# A nanobody against an SCP2 domain: the interface, substitution by substitution

The target is an SCP2 domain-containing protein from Bacteria, possibly one domain of a longer chain. The binder is a nanobody of 117 residues, numbered sequentially along the chain shown.

Target sequence: MKFSFLLYALKIKIQKAAKKSAEFKEHLKEKNFTLVIKTADGKRGRFFTFLNGDVISKKGDDTNANVSLIWKDADSAFKIMASGNNEETMKALQNGILKLEGDAQLALWFTGTIKMMMKA

Starting binder sequence: QVQLQESGGGLVQPGGSLRLSCAASGSISSISVHGWYRQAPGKQREPVAISDDEGYTIYAEPVKGRFTISRDNAQNKVYLQMNSLKPEDTAVYYCWLLFSDSNRASWGQGTQVTVSS

Co-folded model of the target and the binder:
């Protein structure tokens, strides 16, 4: 529940930031791709398709997404994502709580996008 | 299980038009998101147009104003109308549908579009 709501809130925040800031909207135009954030058991997840400075996002999975961020479980995902702490996210990657499949450069871009959004 | 089949591709001259269709078969529930992707030779697959069940629609900048995504709810078909085609539009085009009951995207097999004089 908390994990899924956080992902929904993330979609809303990205959309609002793109409407409020021309600089953020121009940043979003840099990449056109589909990202999935999900739990390893496949029970919870959300896709984000970034396209032309905008995003469409719904609950769901796409096994052929350009990049997937796969959390061990929803509780770990919520705690680390809600903290907004990049160091905790990197630790999660190092210890296997978070796995990355696909294009690592797109994952890095997404992390930078979230940081930029939080300042806006 | 759902199977998607694209049709309407082919060879066309610059400035021409094509209409791609995507037919879903099998046990079909509501489509919550539908889209079209393309993959040009040597490039990654990229989204071209995507639309949700509330009508919010996004187009890639190079196709905006020339391509139109639509759906026929009665026939469970999704379309991509492609006008003013350019050589840069040459690619394999894929249908992409997300169904509300499975929460899993389905991909078509692709249809080749070639724009050449």
């Amino acid at each position: 529940m908390k994990f899924s709501f956080l992902l929904y809130a993330l979609k809303i925040k990205i959309q609002k930031a793109a409407k409020k800031s021309a600089e953020f909207k121009e940043h979003l135009k840099e990449k056109n791709f589909t990202l999935v954030i999900k739990t390893a058991d496949g029970k919870r997840g959300r896709f984000f398709t970034f396209l032309n400075g905008d995003v469409i996002s719904k609950k769901g999975d796409d096994t052929n997404a350009n990049v997937s961020l796969i959390w061990k479980d929803a509780d770990s995902a919520f705690k680390i994502m809600a903290s907004g702490n990049n160091e905790e996210t990197m630790k999660a990657l190092q210890n296997g709580i978070l796995k990355l499949e696909g294009d690592a450069q797109l994952a890095l871009w997404f992390t930078g996008t979230i940081k930029m959004m939080m300042k806006a | 299980q759902v199977q998607l089949q694209e049709s309407g591709g082919g060879l066309v001259q610059p400035g021409g038009s094509l209409r791609l269709s995507c037919a879903a078969s099998g046990s079909i529930s509501s489509i919550s998101v539908h889209g079209w992707y393309r993959q040009a030779p040597g490039k990654q697959r990229e989204p071209v147009a995507i639309s949700d069940d509330e009508g919010y629609t996004i187009y890639a900048e190079p196709v905006k104003g020339r391509f139109t995504i639509s759906r026929d709810n009665a026939q469970n078909k999704v379309y991509l109308q492609m006008n003013s085609l350019k050589p840069e539009d040459t690619a394999v085009y894929y249908c992409w549908l997300l169904f509300s009951d499975s929460n899993r995207a389905s991909w078509g097999q692709g249809t080749q579009v070639t724009v050449s004089s």

## The site

Every structure and every binding outcome described here is computed; none has been measured at the bench.

The nanobody sits on a face of the target built from β-strands and edged by loops. The strands offer a greasy patch (Phe47, Leu51, Ile56) with Thr49 in its midst, and charged residues close by: Asp54, Lys58 and Lys59. The loops add more acid, at Asp61 and Asp62, and several asparagines.

In the starting model, CDR2 of the binder covers the strands. Its Ile50 and Ile58 lie against the greasy patch, Asp53 forms a salt bridge with target Lys58, and Tyr56 reaches target Asp54. CDR3 spans Phe47 and the acidic loop, using Trp96, Leu98 and Arg104. Framework residues close the edges: Pro47 rests on Asn32, Thr49 and Leu51, while Glu61 hydrogen-bonds to Asn52.

## CDR2 and CDR3 across the strands

One variant of the starting design combines isoleucine 58 to valine with arginine 104 to histidine. Ile58, in CDR2, touches Leu51, Asp54, Val55 and Ile56 of the target; Arg104, in CDR3, forms a salt bridge with Asp61. Binding to the target under this pair is predicted to be badly impaired, so the starting design remains the baseline. Val58 keeps only Leu51 and Asp54, and His104 rests against Asp61 without the salt bridge. A likely reason is that valine is smaller than isoleucine and histidine is a weaker positive charge than arginine.

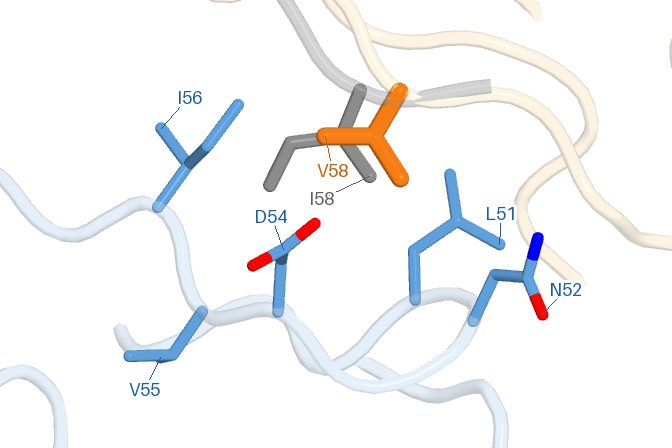
Isoleucine 58 to valine, with target residues Leu51, Asp54, Val55 and Ile56 among those drawn; the old side chain is gray, the new one orange and the target's residues blue. In every panel, a dashed line is a polar contact in that particular model; the discussion ignores those that don't recur across predictions.

The next variant pairs aspartate 53 to asparagine with leucine 98 to glutamine. Asp53 holds Lys58 through a salt bridge, and Leu98 lies against Phe47. All told, the variant is predicted to bind the target more weakly, and the baseline stands. Asn53 still hydrogen-bonds to Lys58, but without a charge. The Gln98 side chain hydrogen-bonds to the backbone of Lys59 and gives up Phe47. The losses of charge and of greasy contact probably both matter, though the pair cannot separate them.

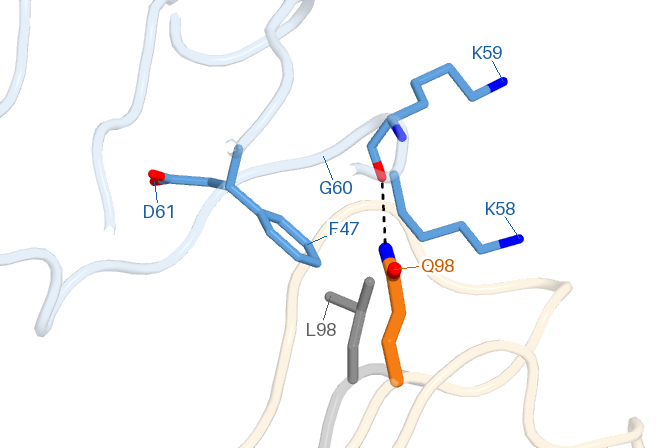
Leucine 98 to glutamine, with target residues Phe47, Lys58 and Lys59 among those drawn.

Position 98 changes again, now from leucine to tyrosine, together with tyrosine 56 to arginine. Tyr56 rests on Asp54 and Ile56 and hydrogen-bonds to Asp54; Leu98 has its contact with Phe47. Now, when it comes to this pair, binding to the target is predicted to get better, and both substitutions enter the baseline. Arg56 forms a salt bridge with Asp54 and touches Gln15 and Ile56, although it also sits near Lys19, a like charge. Tyr98 covers Phe47 and Lys58, and its side chain hydrogen-bonds to the backbone of Lys59. Tyrosine plausibly suits this spot because it offers an aromatic ring and a polar group together, but the gain cannot be assigned to either substitution alone.

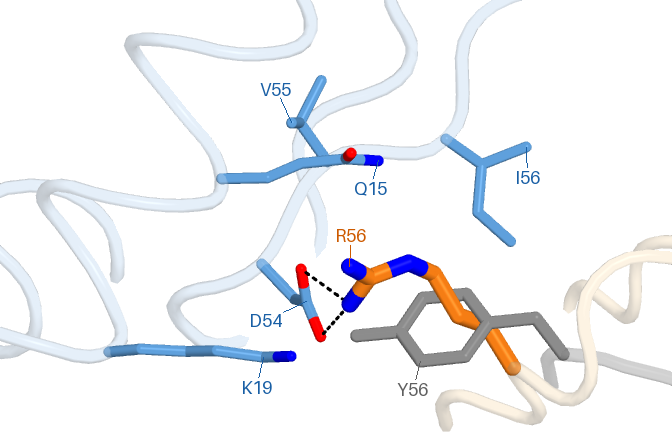
Tyrosine 56 to arginine, with target residues Gln15, Lys19, Asp54 and Ile56 among those drawn.

In CDR1, serine 32 to glycine is combined with arginine 104 to tryptophan. Ser32 only grazes Lys58, while Arg104 holds its salt bridge with Asp61. The variant is predicted to engage the target less strongly than the baseline does, and it is set aside. Gly32 grazes Lys58 just as serine did, but Trp104 makes only glancing contact with Asp61. The probable cost is charge: tryptophan has none with which to answer the aspartate.

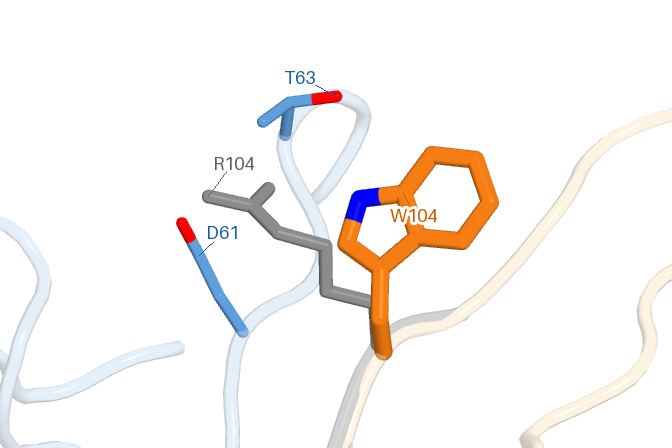
Arginine 104 to tryptophan, with target residues Asp61 and Thr63 drawn.

## The middle of CDR2 and its neighbors

Two greasy residues change together in the next variant: valine 33 to glutamate, in CDR1, and isoleucine 50 to serine, in CDR2. Val33 lies against Ile56 and Lys58, and Ile50 against Thr49 and Ile56. Binding to the target under this pair is predicted to be severely impaired, and the baseline is unchanged. Glu33 gains a salt bridge with Lys58, but Asp53 loses its own to the same lysine. Ser50 merely brushes Leu51 and Ile56. Serine is probably too small and polar to fill isoleucine's place here.

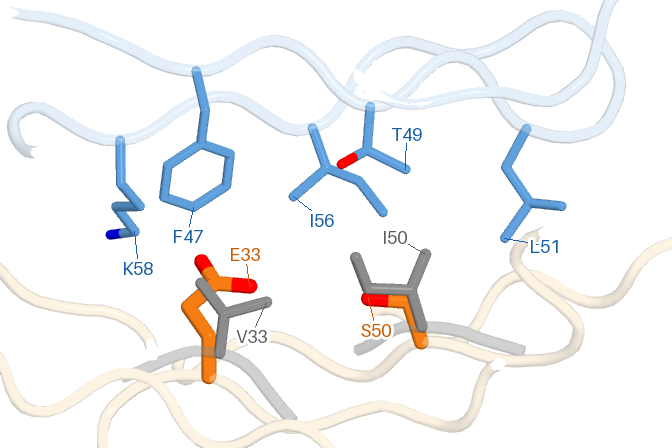
Valine 33 to glutamate and isoleucine 50 to serine, with target residues Phe47, Thr49, Leu51, Ile56 and Lys58 drawn.

Aspartate 52 to serine and arginine 56 to histidine come next, both in CDR2. Asp52 rests on Ile56; Arg56 touches Gln15 and Ile56 and has its salt bridge with Asp54. All told, this variant is predicted to bind the target more weakly, so neither substitution is kept. Ser52 retains the contact with Ile56, whereas His56 keeps Ile56 alone. The missing charge pair with Asp54 is a reasonable suspect.

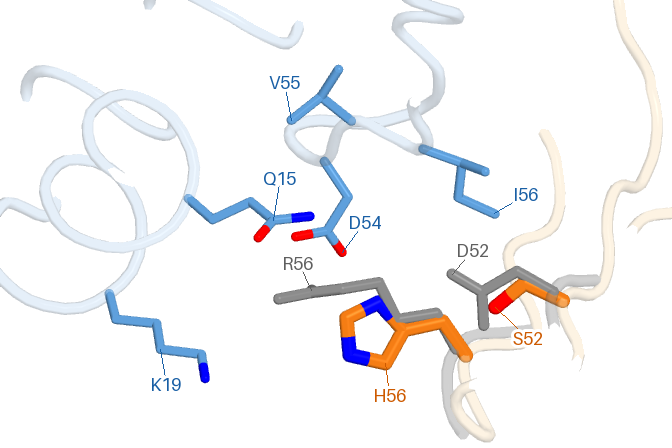
Arginine 56 to histidine and aspartate 52 to serine, with target residues Gln15, Lys19, Asp54 and Ile56 among those drawn.

Isoleucine 50 to serine returns with a different partner, serine 51 to valine. Ile50 still lies against Thr49 and Ile56, and Ser51 only skims Ile56. Now, when it comes to this pair, binding to the target is predicted to get worse, and the baseline holds. Ser50 again makes only slight contact with Leu51 and Ile56, and Val51 has no lasting contact at all. The shared feature of the two serine 50 variants is the loss of a greasy side chain facing a greasy patch, which probably counts against both.

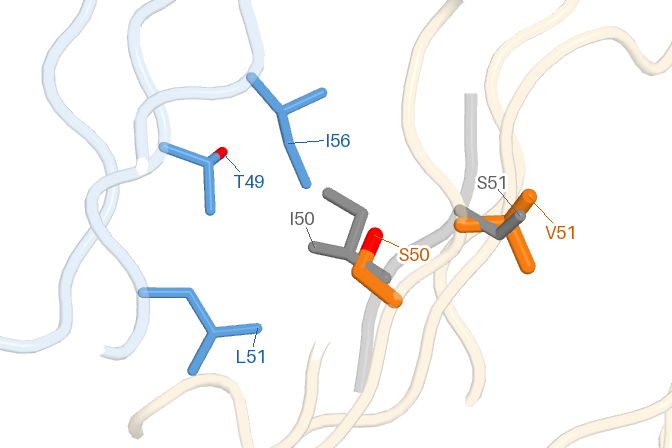
Isoleucine 50 to serine and serine 51 to valine, with target residues Thr49, Leu51 and Ile56 drawn.

Serine 32 to leucine is then tried with isoleucine 58 to arginine. Ser32 grazes Lys58, and Ile58 covers Leu51, Asp54 and Ile56. The variant is predicted to engage the target more strongly than the baseline did, and it becomes the new baseline. Leu32 touches Lys58 no more firmly than serine did. Arg58 still rests on Leu51 and Asp54 and adds a salt bridge with Asp54. That opposite charge is the likelier source of the gain, although the two substitutions are not tested apart.

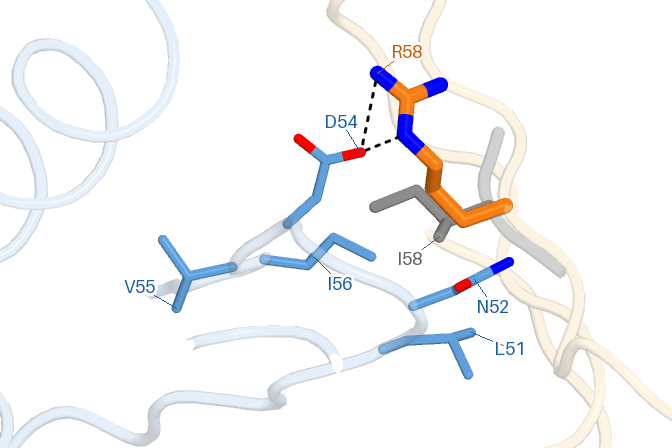
Isoleucine 58 to arginine, with target residues Leu51, Asp54, Val55 and Ile56 among those drawn.

Isoleucine 50 to methionine is paired with tyrosine 98 to isoleucine. Ile50 touches Thr49, Leu51 and Ile56; Tyr98 covers Phe47 and Lys58 and hydrogen-bonds to the Lys59 backbone. Binding to the target under this pair is predicted to be heavily impaired, and the baseline stays. Met50 meets the same three residues, so its contacts offer no explanation. Ile98 keeps only Phe47, and an isoleucine side chain cannot form the hydrogen bond, which may account for part of the loss.

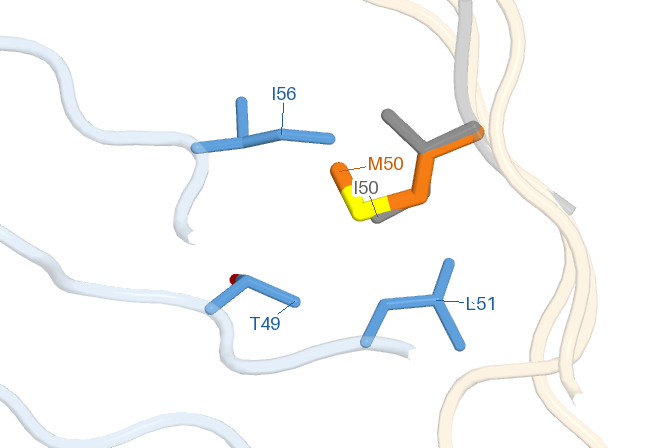
Isoleucine 50 to methionine, with target residues Thr49, Leu51 and Ile56 drawn.

## CDR3, from the lysines to the acidic loop

Tyrosine 98 to arginine is combined with asparagine 103 to leucine. Tyr98 makes the contacts just described, and Asn103 is joined to Asp61 backbone to backbone. All told, the variant is predicted to bind the target far more weakly, and it is dropped. Arg98 keeps Phe47 and the hydrogen bond to the Lys59 backbone but loses Lys58. Leu103 retains its backbone link and adds contact with Lys59. A positive charge placed near two lysines is probably unwelcome.

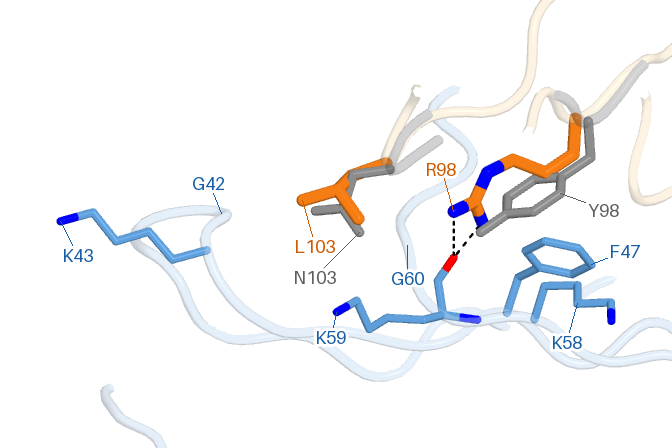
Tyrosine 98 to arginine and asparagine 103 to leucine, with target residues Phe47, Lys58, Lys59 and Gly60 among those drawn.

Another variant joins arginine 56 to serine with arginine 104 to valine. In the current baseline Arg56 has little beyond an uneasy closeness to Lys19, while Arg104 rests on Asp61 and forms a salt bridge with it. Now, when it comes to this pair, binding to the target is predicted to get worse, and both arginines stay. Ser56 skims Asp54 and Ile56. Val104 still touches Asp61 but, being uncharged, cannot pair with it, which is the plainest likely cause.

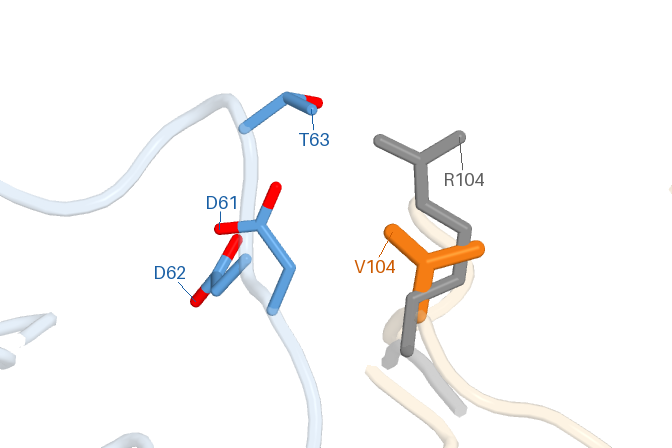
Arginine 104 to valine, with target residues Asp61, Asp62 and Thr63 drawn.

Threonine 57 to alanine is made along with tryptophan 96 to lysine. Thr57 has no steady contact with the target; Trp96 lies against Phe47 and hydrogen-bonds to Asp62. The variant is predicted to engage the target more strongly than the baseline did, and both substitutions are carried forward. Ala57 remains without contact. Lys96 keeps Phe47 and forms a salt bridge with Asp62. Nearby, Tyr37 trades hydrogen bonds to Thr34 and Thr49 for contact with Thr49, and Ala105 reaches Phe47. The new charge pair is a likely contributor, though alanine 57 is never tested separately.

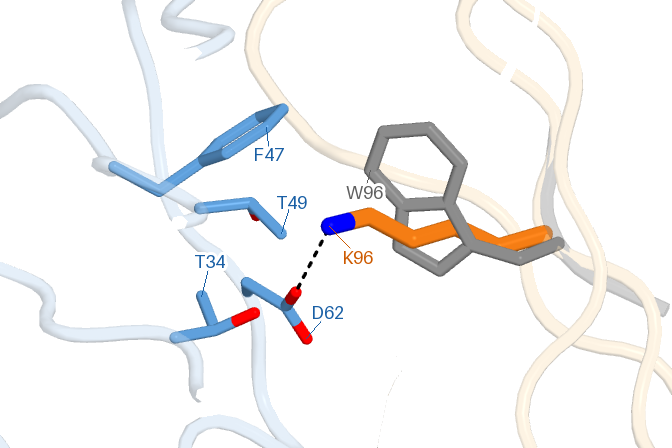
Tryptophan 96 to lysine, with target residues Thr34, Phe47, Thr49 and Asp62 drawn.

Leucine 32 to valine and arginine 58 to lysine follow. Leu32 grazes Lys58; Arg58 rests on Leu51 and Asp54 and pairs with Asp54. Binding to the target under this pair is predicted to be preserved, and the baseline is left as it was. Val32 and Lys58 of the binder reproduce the contacts of the residues they replace. Lysine presumably serves because it carries the same positive charge.

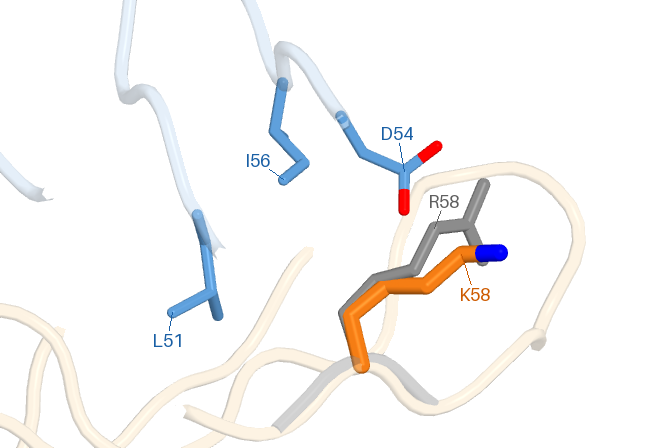
Arginine 58 to lysine, with target residues Leu51, Asp54 and Ile56 drawn.

Asparagine 103 to phenylalanine is tried with arginine 104 to isoleucine. Asn103 has its backbone link to Asp61, and Arg104 now rests on Asp61 without a salt bridge. All told, the variant is predicted to bind the target more weakly, and it is not kept. Phe103 and Ile104 preserve those same contacts, so the changed positions do not explain the result. Lys96 and Ala105 both lose Phe47, which may be part of it.

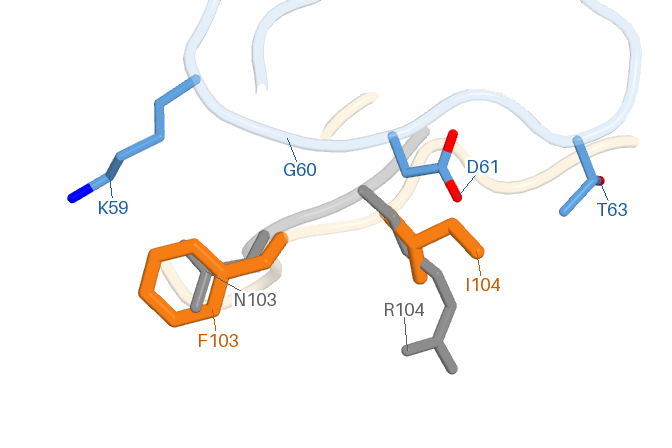
Asparagine 103 to phenylalanine and arginine 104 to isoleucine, with target residues Lys59, Gly60, Asp61 and Thr63 drawn.

Next, tyrosine 98 to leucine joins asparagine 103 to glycine. Tyr98 still covers Phe47 and Lys58 and holds the Lys59 backbone; Asn103 keeps its link to Asp61. Now, when it comes to this pair, binding to the target is predicted to get much worse, and the baseline remains. Leu98 holds Phe47 and Lys58 but has no polar group for the Lys59 backbone, a plausible cost. Gly103 keeps the backbone link.

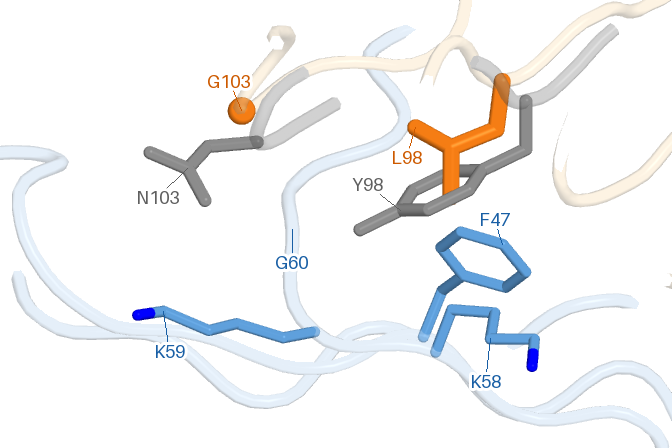
Tyrosine 98 to leucine and asparagine 103 to glycine, with target residues Phe47, Lys58, Lys59 and Gly60 drawn.

Tyrosine 98 to phenylalanine is paired with serine 102 to arginine. Tyr98 has the same contacts as before, and Ser102 only brushes Lys59. The variant is predicted to engage the target less strongly than the baseline does, and it is not adopted. Phe98 covers Phe47, Lys58 and Gly60, but the hydrogen bond to the Lys59 backbone is gone; Arg102 finds no steady contact. The missing hydroxyl of tyrosine is a likely factor.

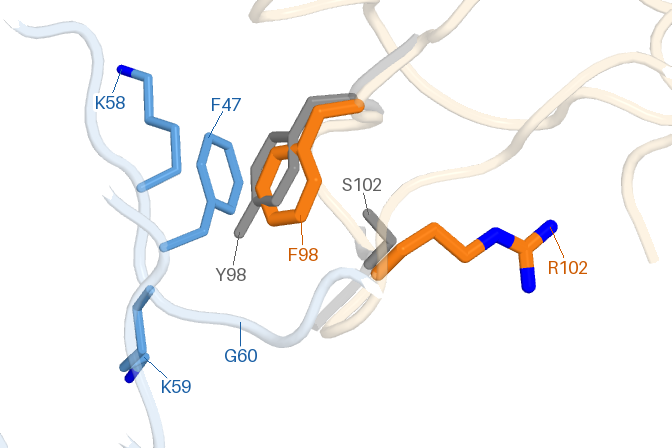
Tyrosine 98 to phenylalanine and serine 102 to arginine, with target residues Phe47, Lys58, Lys59 and Gly60 drawn.

The best design overall is therefore the baseline set by lysine 96 and alanine 57, which also carries leucine 32, arginine 56, arginine 58 and tyrosine 98. It is predicted to bind far more strongly than the starting design.

Final binder sequence: QVQLQESGGGLVQPGGSLRLSCAASGSISSILVHGWYRQAPGKQREPVAISDDEGRARYAEPVKGRFTISRDNAQNKVYLQMNSLKPEDTAVYYCKLYFSDSNRASWGQGTQVTVSS

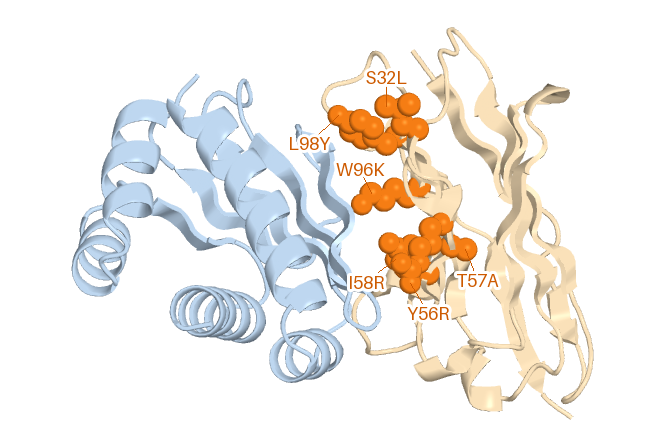
The whole final complex, with the target pale blue, the binder pale orange and the side chains that differ from the start shown as orange spheres.

## What this target wants from a binder

The predictions favor a binder that covers the greasy strands and answers the charges around them. Position 98 is the most thoroughly tested: tyrosine is favored, and every variant replacing it with isoleucine, arginine, leucine or phenylalanine is predicted to be weaker, always with a second substitution present. An aromatic ring over Phe47 and Lys58, with a polar group for the Lys59 backbone, fits that pattern.

Position 50 favors a greasy side chain; serine falls short in both its variants, while methionine remains unresolved. Position 58 favors a long positive side chain facing Asp54, with lysine apparently as good as arginine. Lysine 96 suits Phe47 and Asp62 together. Arginine 104 is best kept near Asp61, since all its replacements sit in weaker variants, though its salt bridge is not always present. Arginine 56 is also worth keeping, with less certainty about why. Aspartate 53 matches Lys58, and neutralizing it looks unwise.

Asparagine 103 works through its backbone, yet no replacement there appears in a successful variant. Positions 32, 51, 57 and 102 have little or no contact and offer no clear lesson. The main things to avoid are small polar residues against the greasy patch, added positive charge beside Lys58 and Lys59, and the loss of charges that pair with the target's own.